The starting design is a 79-residue minibinder that lays two helices against an internalin from Cellvibrionaceae. All structures and outcomes here are computed, and none rests on a binding measurement.

Target sequence: MAGACSYSVSVNDNVVYTPEPLFADYQIADDNLRRCIEQTIADKKITSASQLTFLNCSSAGIANLAGLERFDGLEELNLASNQLKTVAPLNKLTRLKTLVLRENQLMSVVPLLGLLKLVQLDLEKNSHLDCTDVNQLAMNMKETNAEILKPEQCR

Starting design: MTEEEKAAAIERVEDEYQSMAQENFELLEEELEAIQANPALSEEEKKRAKQEAIQQFLQYYLLLIKELDREIREIRAAN

The predicted pose of the binder on its target:
């Protein structure tokens, strides 16, 4: 394998040279999401996908989450204020406890329905969501003392 | 049980229930895809079938949550 030996050069804990990632088994289609993930990996010196447990990619212009499912160790995820219409990859992130999706263009909460560990969910300012599913999800979450912030039209 | 032992038992039960929920969610996804791909259904029929499938899953999810809560309460009350 050409280039199999990889290393990073860091200045003040920032990675400035990475000729080949230490774990390259993910592909992120959305450039804004990819840059946010790469910056977080570099900043926290993460060496495997499972070590990424916290990710804040708010206000980053993200429209597509394809590839995010590789990071199935995520427990806290902030995707507030992006351009998301679907969040299908999130159904694989079964360790999520805190999920912030406020101020997006979500059309469905179906990808979130199997996430039993959620204790905090922010869906505010998602004006296109169908309230039937949102309200039922909210009722189910109240049974476990989890908190949900519903979009304004579903209150 | 010590508090550490209770916390470990709760995490183990939560993981088991999450696994059951994930398996059933994958079945829901397959059903929704099959409904969408069915050429014999009108768009209205697809919407109704999808809504029914989602509602059935949400009823199952509620039962899972109630049973999980019951098991957690038993662990917390353990001596």
């Amino acid at each position: 394998m050409a280039g199999a030996c990889s290393y990073s050069v860091s200045v003040n804990d920032n990675v400035v040279y990475t000729p080949e990632p230490l774990f390259a088994d993910y592909q992120i289609a959305d450039d804004n999401l990819r840059r946010c993930i790469e910056q977080t990996i570099a900043d926290k010196k993460i060496t495997s996908a499972s070590q990424l447990t916290f990710l804040n990619c708010s206000s980053a212009g993200i429209a597509n989450l394809a590839g995010l499912e590789r990071f199935d160790g995520l427990e806290e995820l902030n995707l507030a204020s992006n351009q998301l219409k679907t969040v299908a990859p999130l159904n694989k992130l079964t360790r999520l406890k805190t999920l912030v999706l406020r101020e997006n263009q979500l059309m469905s909460v179906v990808p979130l329905l199997g996430l039993l560990k959620l204790v905090q969910l922010d869906l505010e300012k998602n004006s296109h969501l169908d309230c039937t599913d949102v309200n039922q999800l909210a009722m189910n979450m109240k049974e476990t003392n989890a908190e949900i912030l519903k979009p304004e039209q579903c209150r | 049980m010590t508090e550490e032992e209770k916390a470990a038992a709760i995490e183990r039960v939560e993981d088991e229930y999450q696994s059951m929920a994930q398996e059933n969610f994958e079945l829901l996804e397959e059903e929704l895809e099959a409904i969408q791909a069915n050429p014999a259904l009108s768009e209205e029929e697809k919407k109704r079938a999808k809504q029914e499938a989602i509602q059935q899953f949400l009823q199952y999810y509620l039962l899972l949550i109630k049973e999980l809560d019951r098991e957690i309460r038993e662990i917390r009350a353990a001596n």

On the binder's helix 1, Phe25 rests against the target's Asn91, Val110, Pro111, Leu113 and Gly114, while Gln18 hydrogen-bonds to the backbone of a target loop. Helix 2 brings Leu58, Tyr61 and Ile65 against a surface that includes the target's Leu113, Leu116, Asn140 and Thr144. Throughout, residues numbered above 90 are the target's and the rest are the binder's.

Round 1 makes the replacements E26Q/I65A, and predicted affinity increases. Gln26 gives up the salt bridge to Lys92, and the short Ala65 only grazes Leu116 and Thr144, which isoleucine covered. These losses do not explain the gain, though elsewhere Gln22 finds the Asn91 backbone and Leu32 meets Val110. This design becomes the incumbent, the best so far and the base for further replacements.

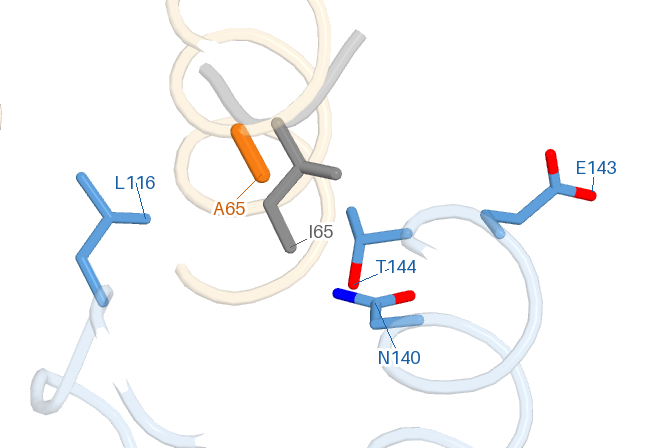
I65A beside target Leu116, Asn140 and Thr144, with the old side chain gray, the new one orange and target residues blue. Dashes in these pictures mark polar contacts in a single prediction; the text follows the consensus of the predictions, so the two can differ.

In round 2, Q18D/A65I is predicted to weaken binding. Ile65 recovers its packing, but Asp18 reaches only Thr94, losing glutamine's hydrogen bonds to the Gly114 and Leu116 backbone. Salt bridges from Asp15 and Lys66 also go. A short, charged side chain may be a poor neighbor for Leu116. The incumbent stays.

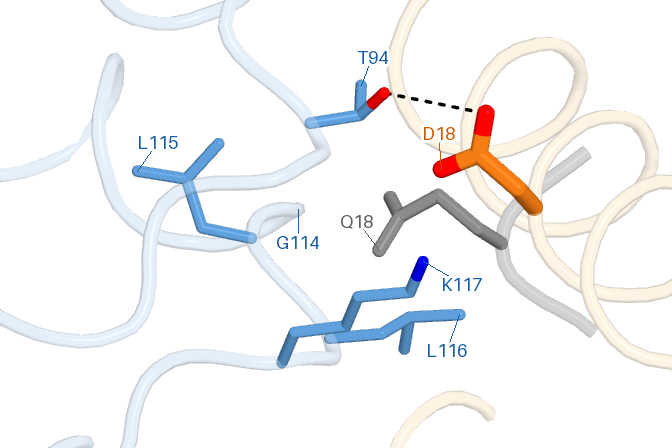
Q18D with target Thr94, Gly114 and Leu116.

With E11F/L58H in round 3, predicted affinity falls sharply. Phe11 lies against Arg95 where glutamate formed a salt bridge. His58, on helix 2, hydrogen-bonds to Asn140 but leaves Leu113. Either the lost charge pair or the lost hydrophobic contact could be responsible, and both replacements are dropped.

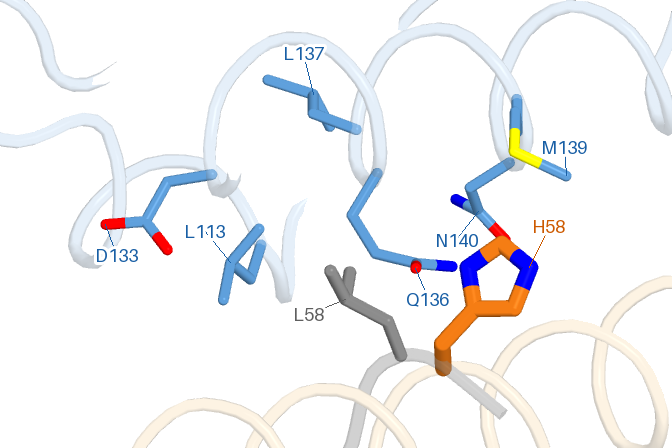
L58H among target Leu113, Gln136 and Asn140.

Round 4 tries Q51V/I54R on helix 2, which comes out behind in the prediction. Val51 cannot make the hydrogen bond that Gln51 has with Asp130 in the incumbent. Arg54 forms a salt bridge with Asp133 but abandons Leu113, and helix 1 loses some packing. The new charge pair apparently does not cover these costs.

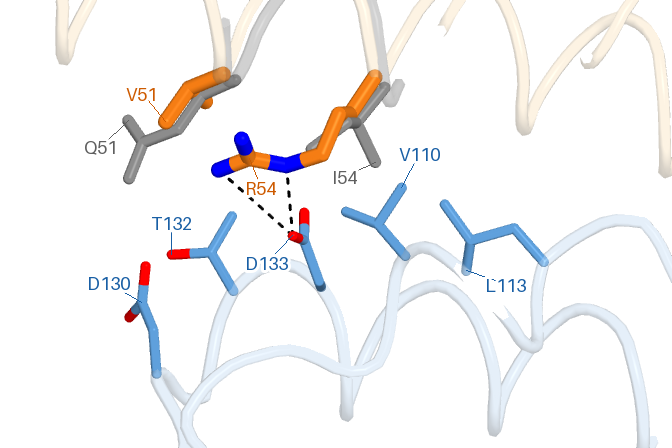
Q51V and I54R near target Leu113, Asp130 and Asp133.

Q18T/Q51L, in round 5, is predicted to bind far worse. Both glutamines were hydrogen-bonded to the target, at the Gly114 and Leu116 backbone and at Asp130 respectively. The variant cannot be placed reliably on the target, so there are no new contacts to interpret.

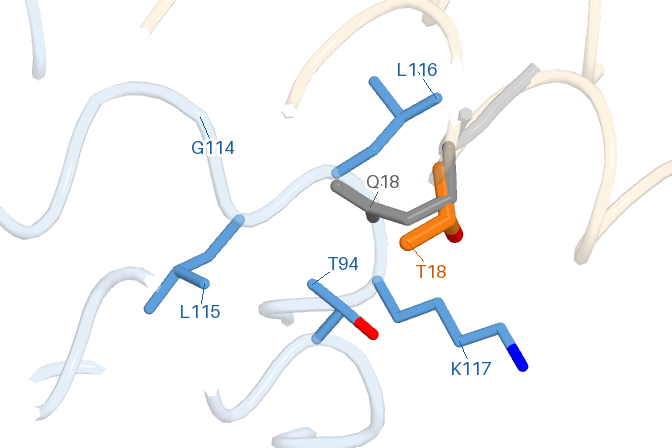
Q18T, laid onto the earlier design's pose, beside target Thr94, Gly114 and Leu116.

Predicted affinity decreases with round 6's Q18F/F25T. Phe18 trades backbone hydrogen bonds for broad contact with Thr94, Arg95, Leu116 and Lys117. Thr25, however, keeps only Asn91 of the patch that phenylalanine covered. That uncovered, largely nonpolar surface is the likelier cost, though the pairing leaves Phe18's own effect unknown.

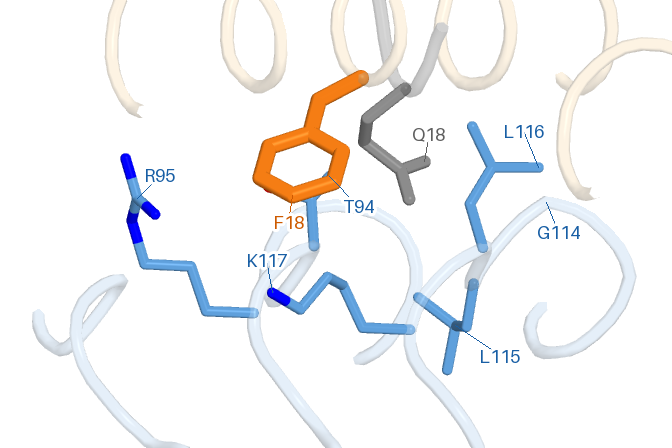
Q18F against target Thr94, Arg95, Leu116 and Lys117.

Round 7 brings Y17R/L58F and a large fall in predicted affinity. Position 17 merely brushes Leu116 before and after. Phe58 keeps leucine's partners and adds Leu137 and Asn140, so its own contacts do not explain the result. The ring may shift the binder, since Phe25 slips off Gly114 and Gln22 off Thr94.

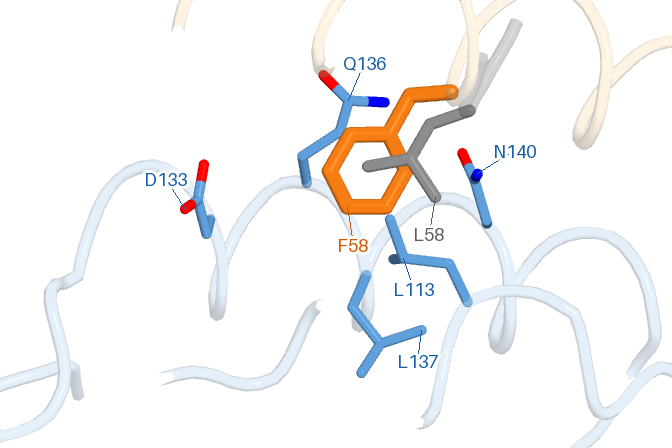
L58F with target Leu113, Gln136, Leu137 and Asn140.

In round 8, F25Y/I54M comes out far behind in the prediction. Tyr25 loses Leu113 and Gly114, and Met54 also leaves Leu113, touching Val110 instead. Tyrosine's hydroxyl may be hard to accommodate here, but either replacement could contribute by withdrawing from the same target leucine. The round 1 design remains the incumbent.

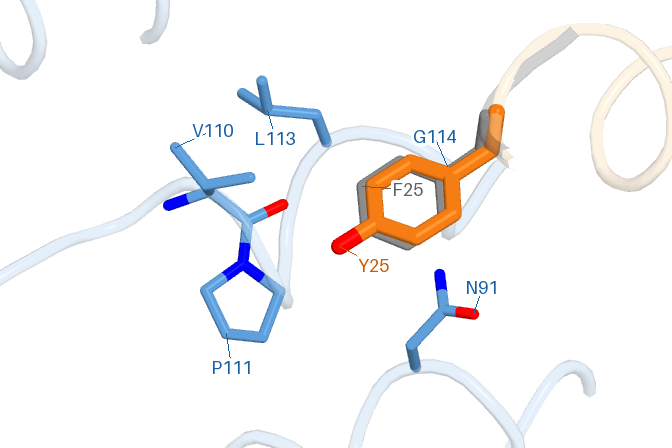
F25Y by target Val110, Pro111, Leu113 and Gly114.

Round 9's Q18L/Y61R is predicted to strengthen binding greatly. Leu18 exchanges glutamine's backbone hydrogen bonds for packing across Thr94, Arg95, Leu116 and Lys117. Tyr61 bonded to the Leu115 backbone, and Arg61 keeps that link while adding the Leu113 backbone and Asn140. Leucine suits the carbon-rich stems of arginine and lysine, and a guanidinium group can donate to several oxygens at once. Credit cannot be divided, and both replacements enter the new incumbent.

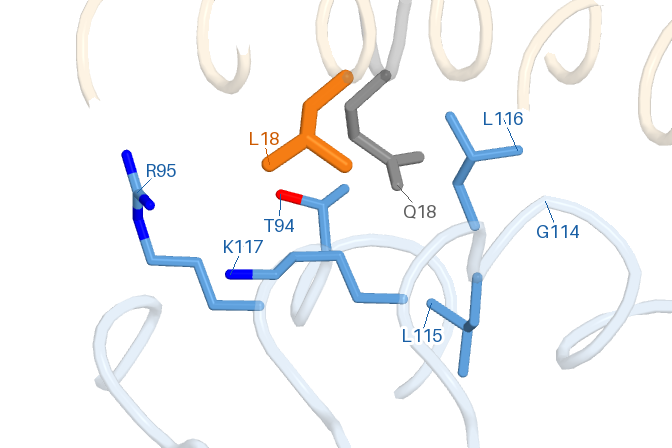
Q18L amid target Thr94, Arg95, Leu116 and Lys117.

Round 10 changes the same positions with L18A/R61L, and the design is predicted to bind worse. Ala18 touches only Thr94. Leu61 rests on Gly114 but has no side-chain donor to replace arginine's hydrogen bonds. Both losses plausibly matter, and Leu18 and Arg61 stay.

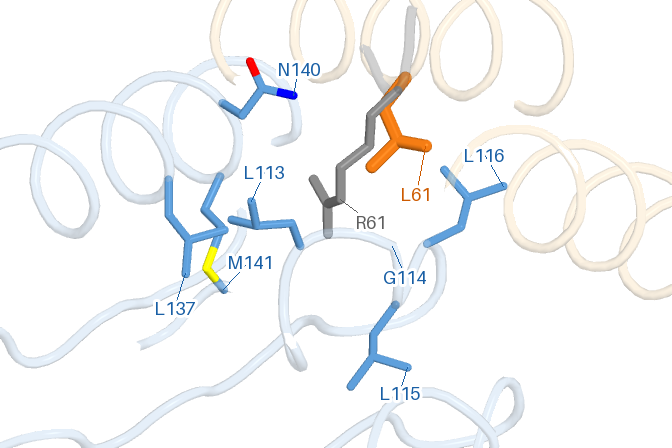
R61L near target Leu113, Gly114, Leu115 and Asn140.

With N24K/A65I in round 11, predicted affinity rises. Position 24, on helix 1, has no lasting target contact as either residue. Ile65 extends alanine's contact with Leu116 to Thr144, a plausible source of the gain. Yet round 1 improved while removing this isoleucine, and round 2 declined while restoring it, so its contribution may be modest or depend on its neighbors. Both replacements are carried forward.

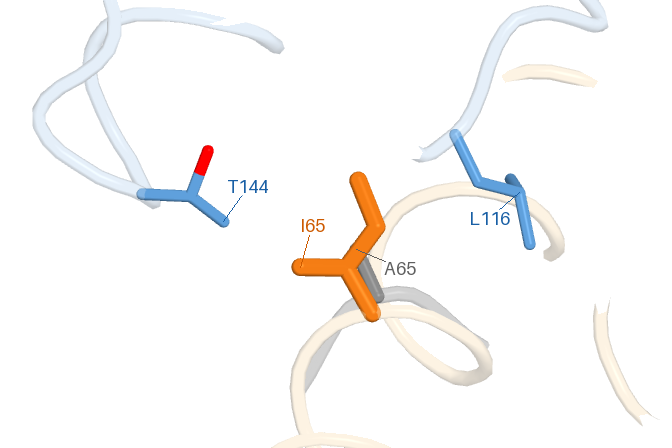
A65I beside target Leu116 and Thr144.

Q26E/L58I comes out behind the incumbent in round 12's prediction. Glu26 restores the Lys92 salt bridge, while Ile58 swaps Leu137 for Leu113, and Phe25 loses Leu113 and Gly114. Branching close to the backbone may alter how the helices seat. As in round 1, the design without the Lys92 bridge is favored.

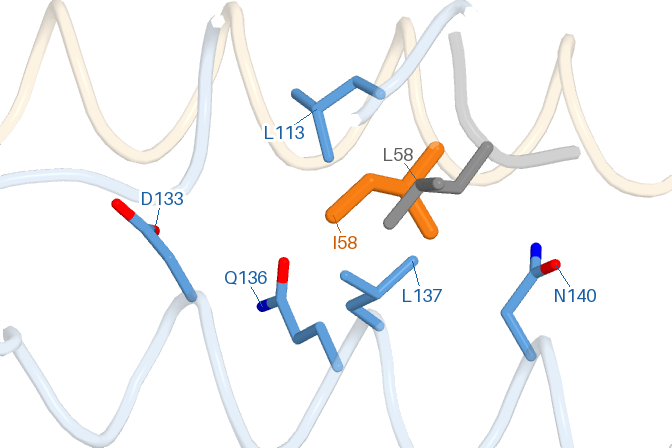
L58I among target Leu113, Gln136, Leu137 and Asn140.

Round 13, L18V/L62I, leaves predicted affinity about the same. Val18 retains only Thr94, while Ile62 adds Asn140 to leucine's contact with Glu143. New contacts from Glu11 to Arg95, Glu14 to Lys117 and Gln22 to the Gly114 backbone may compensate, so leucine's full reach at 18 looks dispensable in this combination. The incumbent is kept.

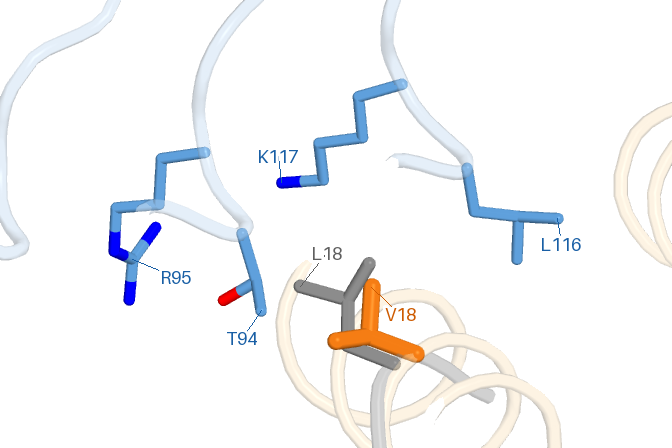
L18V with target Thr94, Arg95, Leu116 and Lys117.

In round 14, F25N/I65Y is predicted to weaken binding. Asn25 hydrogen-bonds to the Val110 backbone and touches Gly114 but surrenders the rest of phenylalanine's patch. Tyr65 bonds to the Thr144 backbone and leaves Leu116. Both trade hydrophobic cover for a polar link, apparently a poor exchange on these surfaces.

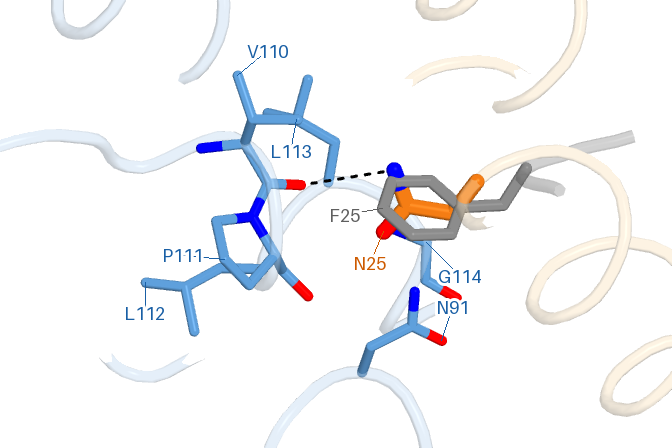
F25N by target Asn91, Val110, Leu113 and Gly114.

Predicted affinity falls with R61Q/E71Q in round 15. Position 71 stays out of steady contact, which points to position 61. Gln61 bonds to the backbone of Leu113 and Gly114 but loses the links to Leu115 and Asn140. Shorter and uncharged, it seems unable to bridge the target's loop and helix as arginine does.

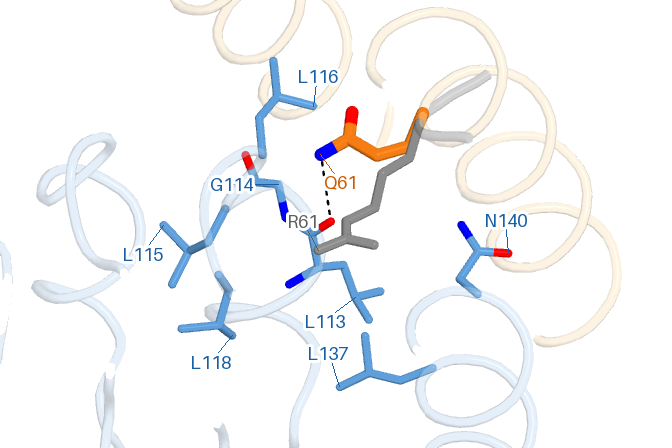
R61Q near target Leu113, Gly114, Leu115 and Asn140.

Round 16's L32E/L58F is predicted to bind much worse. Glu32 puts a charge beside the nonpolar Val110 and nearly loses leucine's contact with it. Phe58 adds Leu113, but Phe25 again comes off Gly114. The echo of round 7 suggests that the ring is too bulky, although it is never tested alone.

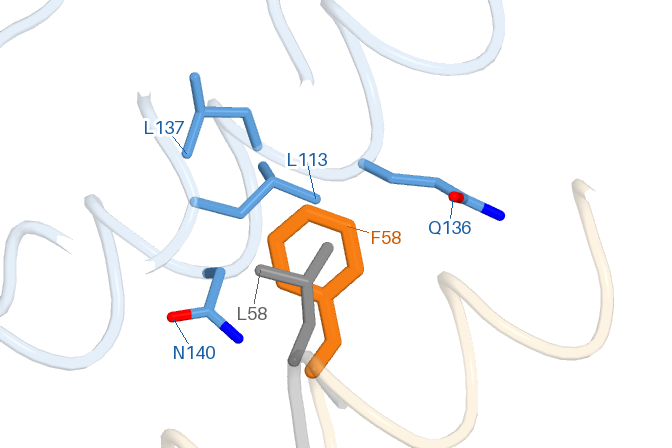
L58F against target Leu113, Gln136, Leu137 and Asn140.

For round 17 the replacements are E14Y/Q26D, and predicted affinity decreases. Tyr14 leans on Lys117 where glutamate formed a salt bridge, and Asp26, like glutamine, scarcely reaches Lys92. The lost charge pair is a plausible cause, along with contacts lost by Leu18, Phe25 and Glu29.

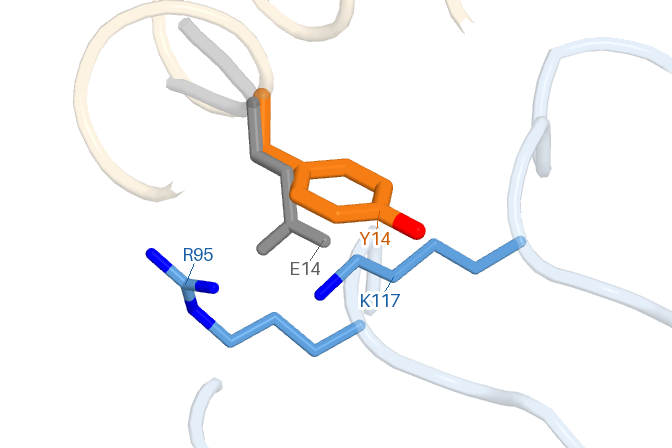
E14Y beside target Arg95 and Lys117.

The best design overall is the incumbent from round 11. It differs from the start by Q18L/N24K/E26Q/Y61R, has a confidently modelled interface and is predicted to bind far better.

Final design: MTEEEKAAAIERVEDEYLSMAQEKFQLLEEELEAIQANPALSEEEKKRAKQEAIQQFLQYRLLLIKELDREIREIRAAN

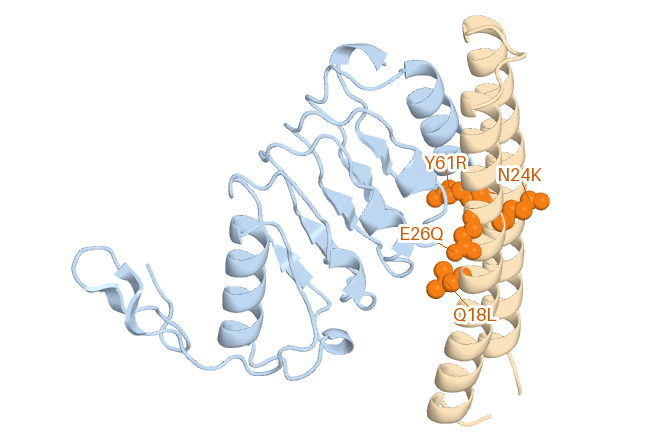
The final complex, with the target pale blue, the binder pale orange and the side chains that differ from the start as orange spheres.

Against this target, the predictions favor hydrophobic cover around Val110, Leu113 and Leu116, combined with hydrogen bonds to the exposed loop backbone. On the binder, that means phenylalanine at 25, leucine at 58 and arginine at 61, linking the backbone of Leu113 and Leu115 to Asn140. Position 18 does best with an aliphatic side chain, leucine or possibly valine. Leu32, Ile54 and, less certainly, Ile65 extend the nonpolar contact, while Glu14 and Asp15 complement Lys117 and Arg95 at the rim.

The predictions disfavor designs with polar residues or tyrosine at 25, rings or isoleucine at 58, leucine or glutamine at 61, and charges at 32 or 54. Salt bridges to Lys92 or Asp133 bring no evident benefit. Because every replacement comes paired with another, these preferences are inferences, firmest at 25, 58 and 61, where several different pairings agree.